# Tuning a minibinder against an IclR-ED domain-containing protein

A methionine, the only one in the site, lies on a strand of the target beside a helix rich in aliphatic side chains. The target is an IclR-ED domain-containing protein, possibly just one domain of it, and an 85-residue minibinder meets it with a strand and a helix of its own. All structures and binding effects here are computed, not measured.

Target: MTAKATGESMNREFRNENGEVIVSSSANVGINTIGSMTLTLLDAQKIKDSETIVEELKALIDDVLAMSAKYLN

Starting binder: NEIEEEEVGNVRRVTLTTRVSGGSAIGVVEARTEGGRATIVARILRPAPAAATRRERLRVRARRLAVVLAMALRFIRRIRAASNQ

In silico complex, binder last:
Amino acid sequence: MTAKATGESMNREFRNENGEVIVSSSANVGINTIGSMTLTLLDAQKIKDSETIVEELKALIDDVLAMSAKYLN
Amino acid sequence: NEIEEEEVGNVRRVTLTTRVSGGSAIGVVEARTEGGRATIVARILRPAPAAATRRERLRVRARRLAVVLAMALRFIRRIRAASNQ
Repeated sequence: MTAKATGESMNREFRNENGEVIVSSSANVGINTIGSMTLTLLDAQKIKDSETIVEELKALIDDVLAMSAKYLN
Repeated sequence: NEIEEEEVGNVRRVTLTTRVSGGSAIGVVEARTEGGRATIVARILRPAPAAATRRERLRVRARRLAVVLAMALRFIRRIRAASNQ
């Protein structure tokens, strides 16, 4: 009998120019799991001030989609 | 697919519903705000049909995840816009 990974998780912190964490993320995917992503928005003003956060989160989304494809049953 | 949105107190919930077989919910985004923080959870509620080919299951899962995640990203854009006040 062989054990195989059935899922994967990805955790990321997103920082502003001052090195402060402004978004924290956790994503989970798996073969028969529903798939999920939690974003914690830690400071609304600092998120507004970030010129790059939206594009960084778009990149996270692409990475979650790629991760999910590895566990298709 | 249909999108339904509701808001109760500090929680906004957006549900993606398929139009096939009685309109079952296939994904949900829930945004909860408290003070200067917010938590967004995006989940896929239904897997692709078992009878679909492997390629079709991948496409359906990817599409559902992409839509649910795009709804979560919309909430972040709203936060950025509201802070203009």

Each mutant carries substitutions in the binder and is compared with the working design, the best so far.

## 1. I40L

Q: How does I40L affect binding strength?

A: Predicted strength falls sharply. Binder I40 pairs backbones with target L39 and rests against target L41, whereas the mutant finds no reliable pose. Leucine is just as hydrophobic, so isoleucine's particular shape may matter on this strand.

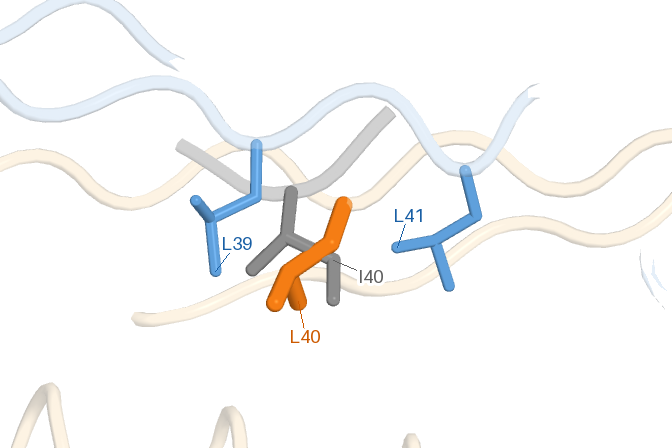
I40L near target L39 and L41, with the old side chain gray, the new one orange and target residues blue. The close-ups each come from a single predicted structure, whose polar contacts are dashed; the description keeps to bonds found in a majority of the models.

## 2. L69Y

Q: Is binding worse or better with L69Y?

A: Much better, by prediction, and this becomes the working design. On the binder's helix, leucine touches target M37, I61 and V64, while tyrosine lies against target L57, K58 and I61. Its broad ring plausibly covers these aliphatic surfaces well.

Other contacts shift too. Binder I40 now packs against target L39 instead of L41, binder R61 moves its hydrogen bond from target G30 to S68, and binder I44 loses its backbone bond to target G35.

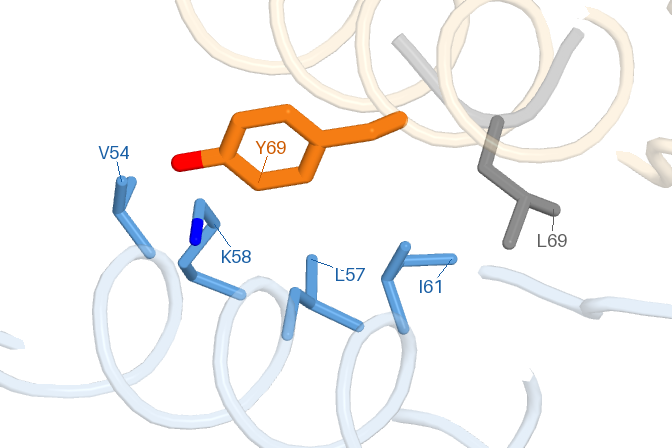
L69Y, superimposed, with target V54, L57, K58 and I61.

## 3. I79V

Q: With I79V, would the binder hold on more firmly?

A: No, about as firmly in the model. Either side chain reaches from the binder's helix to target A44 and K48, so the extra carbon seems dispensable. The working design keeps I79.

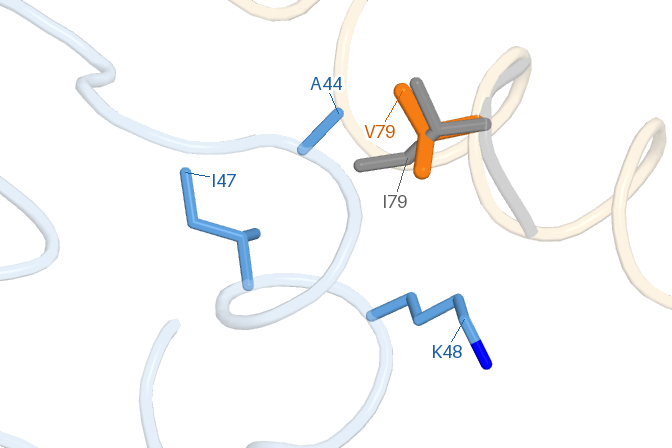
I79V beside target A44, I47 and K48.

## 4. A66S

Q: Does A66S make a better binder?

A: No, it is predicted to be no different. Neither residue at this helix position keeps a steady target contact, though binder R57 slips off target L72.

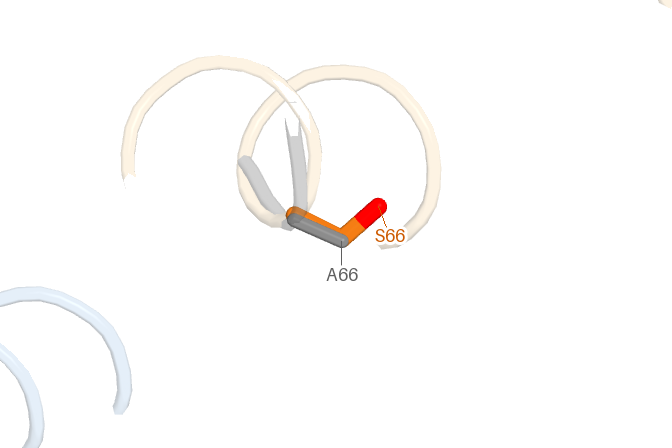
A66S, with no target residue close enough to draw.

## 5. R80E

Q: What does R80E do to binding strength?

A: Computed strength drops steeply, leaving no dependable pose. From the binder's helix, R80 hydrogen-bonds to the backbone of target K48 and S50. Glutamate cannot donate such bonds, which may contribute, though the contacts alone do not establish the cause.

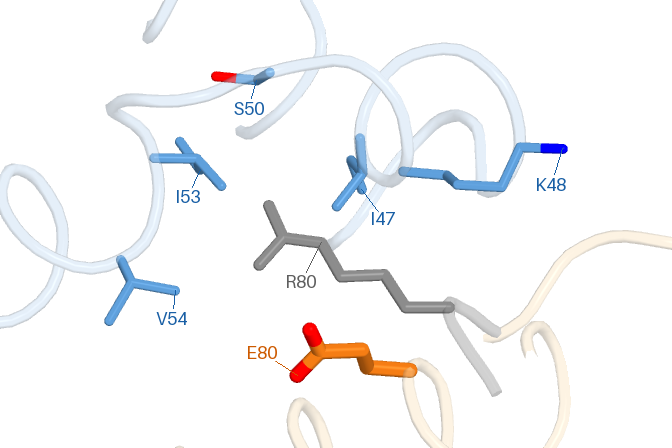
R80E, superimposed, near target K48, S50 and V54.

## 6. A38L, R64I and S83E

Q: Is binding worse or better with A38L, R64I and S83E?

A: Neither; the prediction is about level. On the binder's strand, L38 retains alanine's backbone bond and packing with target L41. On its helix, I64 meets target I34, where arginine only grazes G35, and E83 touches target K48 as serine does. Contacts elsewhere are both gained and lost, and the set is not kept.

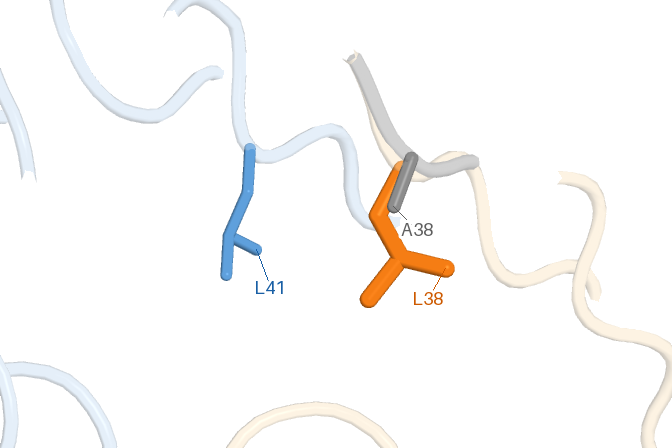
A38L against target L41.

## 7. S83E

Q: Would S83E alone give a firmer hold?

A: No, the expected hold is much the same. An acid beside target K48 could form a salt bridge, but the model shows only packing, as with serine.

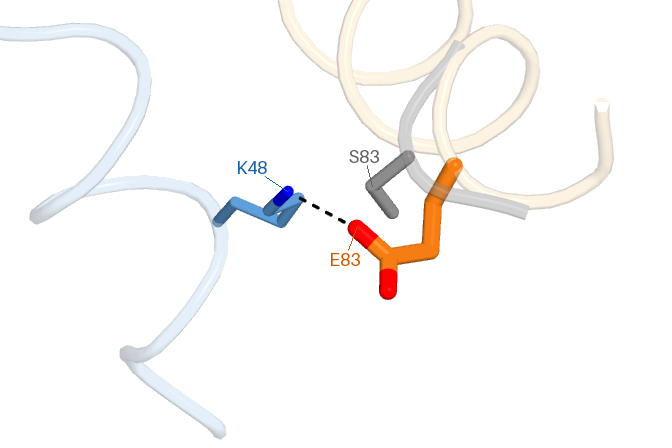
S83E next to target K48.

## 8. V8A

Q: Does V8A improve the binder?

A: No, predicted binding is essentially unchanged. This position on the binder's first strand has no lasting target contact with either residue.

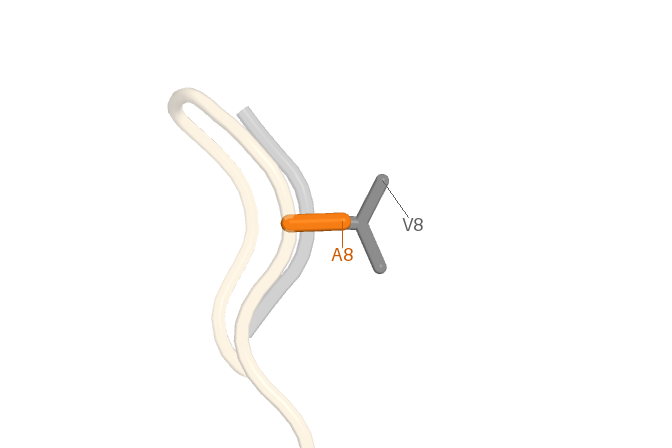
V8A, with no target residue near enough to show.

## 9. R37L

Q: What is the impact of R37L on binding strength?

A: Modelled strength decreases greatly, and no trustworthy pose emerges. R37, on the binder's pairing strand, lies against target L42. Leucine looks like a natural partner for that residue, so the contact does not explain the loss.

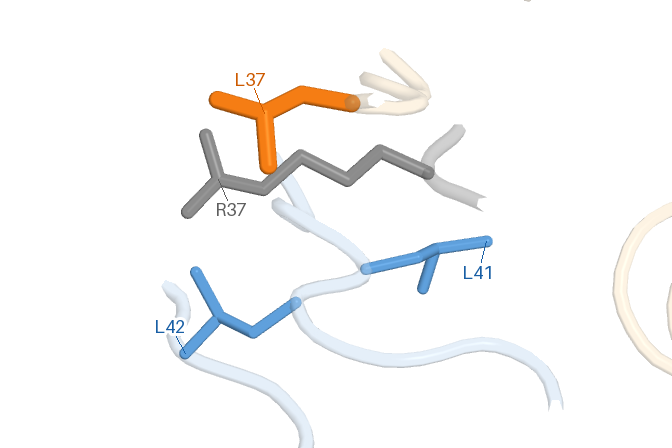
R37L near target L41 and L42.

## 10. G36V, A38V and L65K

Q: Do G36V, A38V and L65K leave binding worse or better?

A: Far worse, by prediction, with no settled pose. Binder G36, in a loop, bonds to the backbone of target A44, and binder A38 to that of target L41. Binder L65 nestles against target I61, V64 and L65. Valine might strain the loop, or lysine might bury a charge, but the effects cannot be separated.

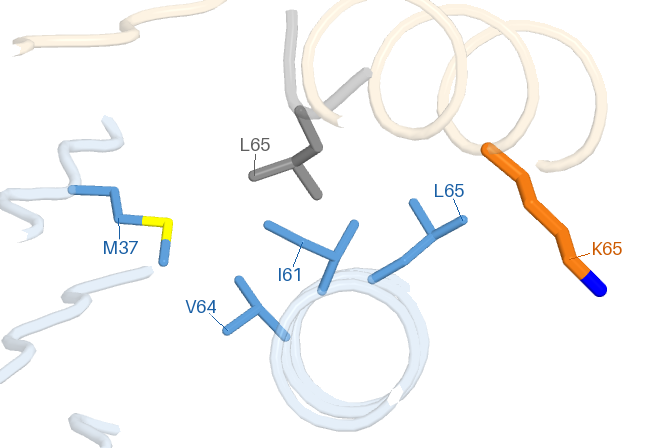
L65K, superimposed, with target M37, I61, V64 and L65.

## 11. A38N, L65R and A72E

Q: Would the binder grip more firmly with A38N, L65R and A72E?

A: No, far less firmly in the model, which yields no reliable pose. Binder A38 and L65 have hydrophobic partners, and binder A72 brushes target L39, L41 and L57. All three substitutions put polar groups near greasy surfaces, a likely cost that cannot be assigned to any one.

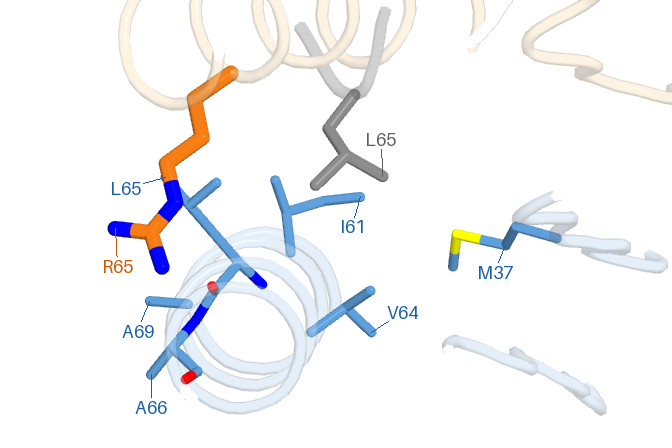
L65R, superimposed, with target M37, I61, V64 and L65.

## 12. I40K, R61S and L65S

Q: Do I40K, R61S and L65S make a better binder?

A: No, a much worse one is predicted, and its placement is uncertain. The working design packs I40 against target L39, bonds R61 to target S68, and sets L65 on the target's helix. Lost hydrophobic packing is a plausible cause, though all three change together.

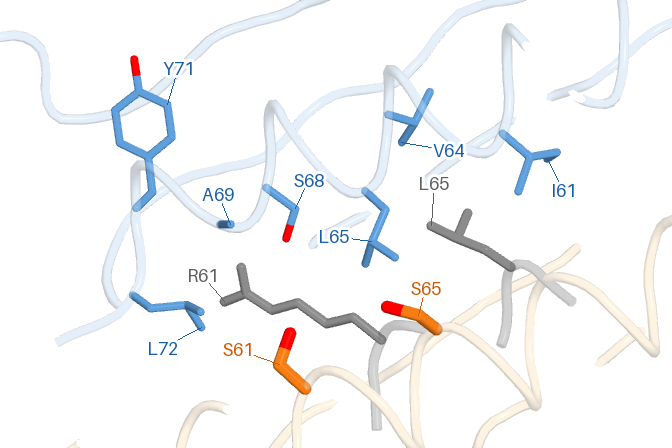
R61S and L65S, superimposed, near target V64, L65, S68 and L72.

## 13. A38V

Q: How does A38V alone affect binding strength?

A: Predicted strength is about unaffected. Valine preserves the backbone bond and packing with target L41, and binder R37 gains contact with target T40. The loss in mutant 10 therefore probably involves G36V or L65K.

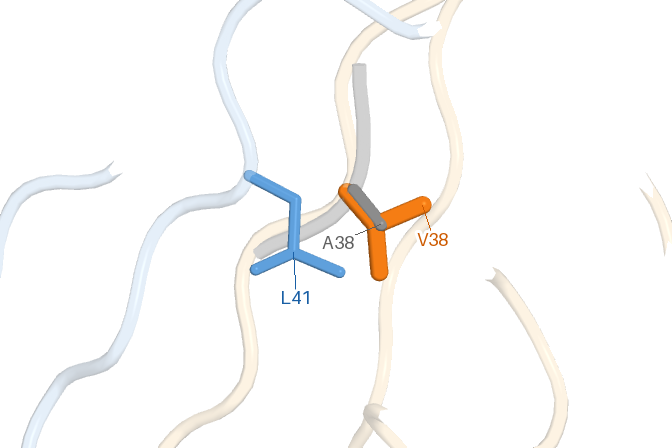
A38V against target L41.

## 14. A38L, R54Q and Y69H

Q: Is binding worse or better with A38L, R54Q and Y69H?

A: Much worse, as computed, with no convincing pose. On the binder's helix, R54 bonds to the backbone of target A69 and touches target L72, while Y69 covers target L57, K58 and I61. Since mutant 6 tolerates A38L, suspicion falls on the shorter glutamine, the smaller and more polar histidine, or both.

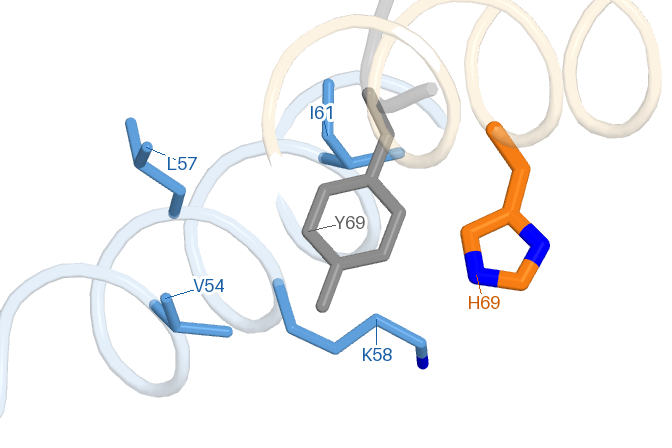
Y69H, superimposed, with target V54, L57, K58 and I61.

## 15. V41E, R43E and R80D

Q: Would V41E, R43E and R80D tighten the hold?

A: No, the modelled hold stays about the same. On the binder's strand, E41 still touches target T38 and E43 still only skims target G35. Binder D80 loses arginine's backbone bonds, while binder S83 gains a hydrogen bond to target K48.

Position 80 can thus accept an acid in this setting. The contacts leave the contrast with R80E unexplained.

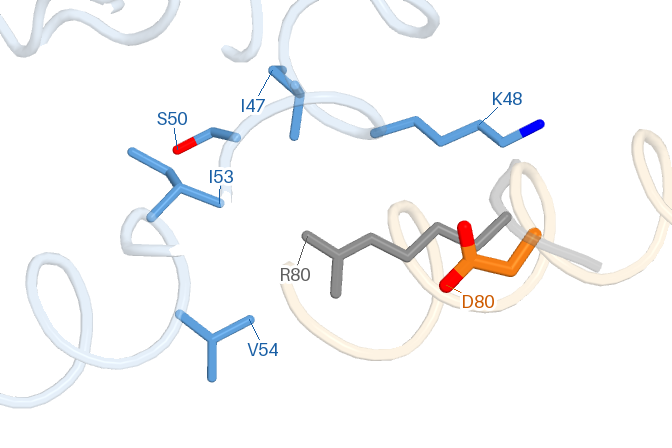
R80D near target K48, S50 and V54.

## 16. A62L

Q: Does A62L make this a better binder?

A: No, it is expected to bind similarly. Alanine on the binder's helix packs against target L65, whereas leucine hardly meets it, so the added bulk brings no added contact.

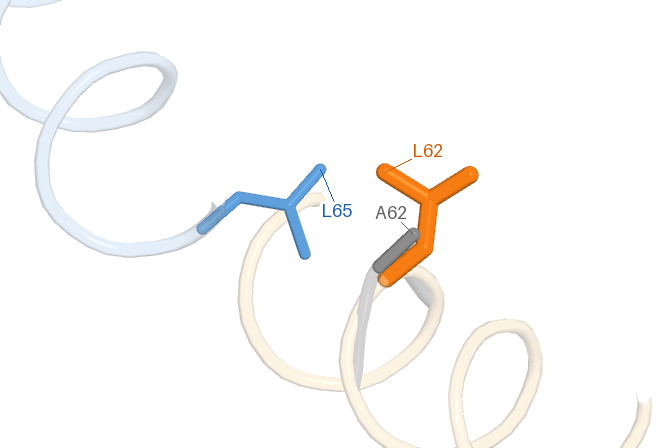
A62L beside target L65.

## 17. I40V, Y69S and F75L

Q: What do I40V, Y69S and F75L do to binding strength?

A: Predicted strength falls a long way, and no dependable pose remains. All three shrink binder side chains that cover the target: I40 on L39, Y69 on L57, K58 and I61, and F75 on L41. Thinner packing probably explains it, with each substitution's share unknown.

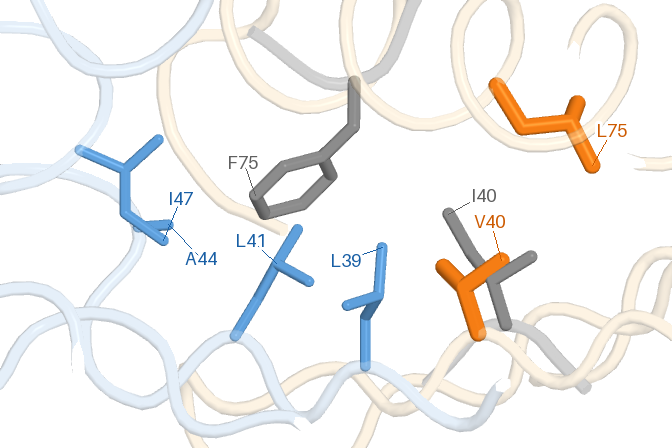
I40V and F75L near target L39, L41, A44 and I47.

## 18. N1D, V41T and R61Q

Q: Is binding worse or better with N1D, V41T and R61Q?

A: Better, by prediction, and all three enter the working design. The binder's first residue stays clear of the target. Binder T41 only brushes target M37 and T38, where valine packs on T38. Binder Q61 gives up arginine's contacts with target S68 and L72 and settles against target T33 and I34. That switch may help, but no mutant isolates it.

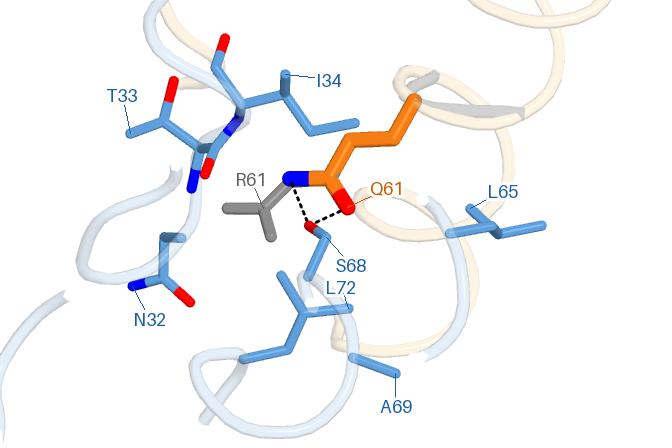
R61Q among target T33, I34, S68 and L72.

## What this target wants

The best design carries N1D, V41T, R61Q and L69Y, and is predicted to bind far better than the start.

Final binder: DEIEEEEVGNVRRVTLTTRVSGGSAIGVVEARTEGGRATITARILRPAPAAATRRERLRVQARRLAVVYAMALRFIRRIRAASNQ

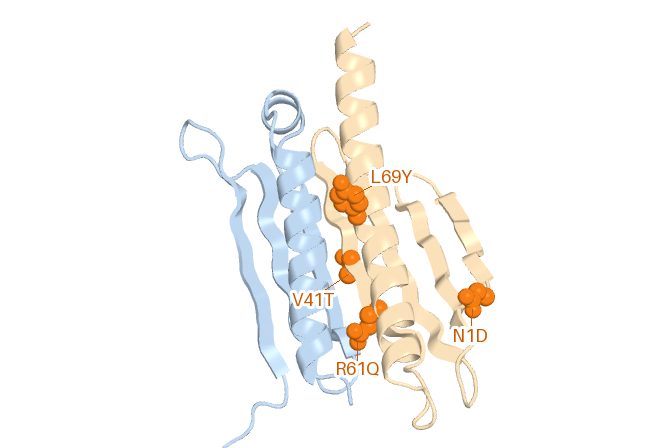
The final complex, with the target pale blue, the binder pale orange and substituted side chains as orange spheres.

The predictions favor a binder whose residues 36, 38, 40 and 42 pair backbones with target A44, L41, L39 and M37. Along that stretch they prefer arginine at 37 and isoleucine at 40, while 38 accepts alanine or valine.

On the binder's helix, they favor tyrosine at 69 against target L57, K58 and I61, the clearest single gain. Arginines at 54 and 80 reach target backbone near the two ends of the site, although 80 tolerates aspartate alongside other substitutions. Evidence from combined substitutions also supports hydrophobic leucine at 65, phenylalanine at 75 and glutamine at 61.

The models argue against I40L, R37L and R80E and, less directly, against shrinking the large hydrophobic side chains or placing polar groups on the target's aliphatic patch. The substitutions tried at binder positions 8, 62, 66, 79 and 83 make little predicted difference.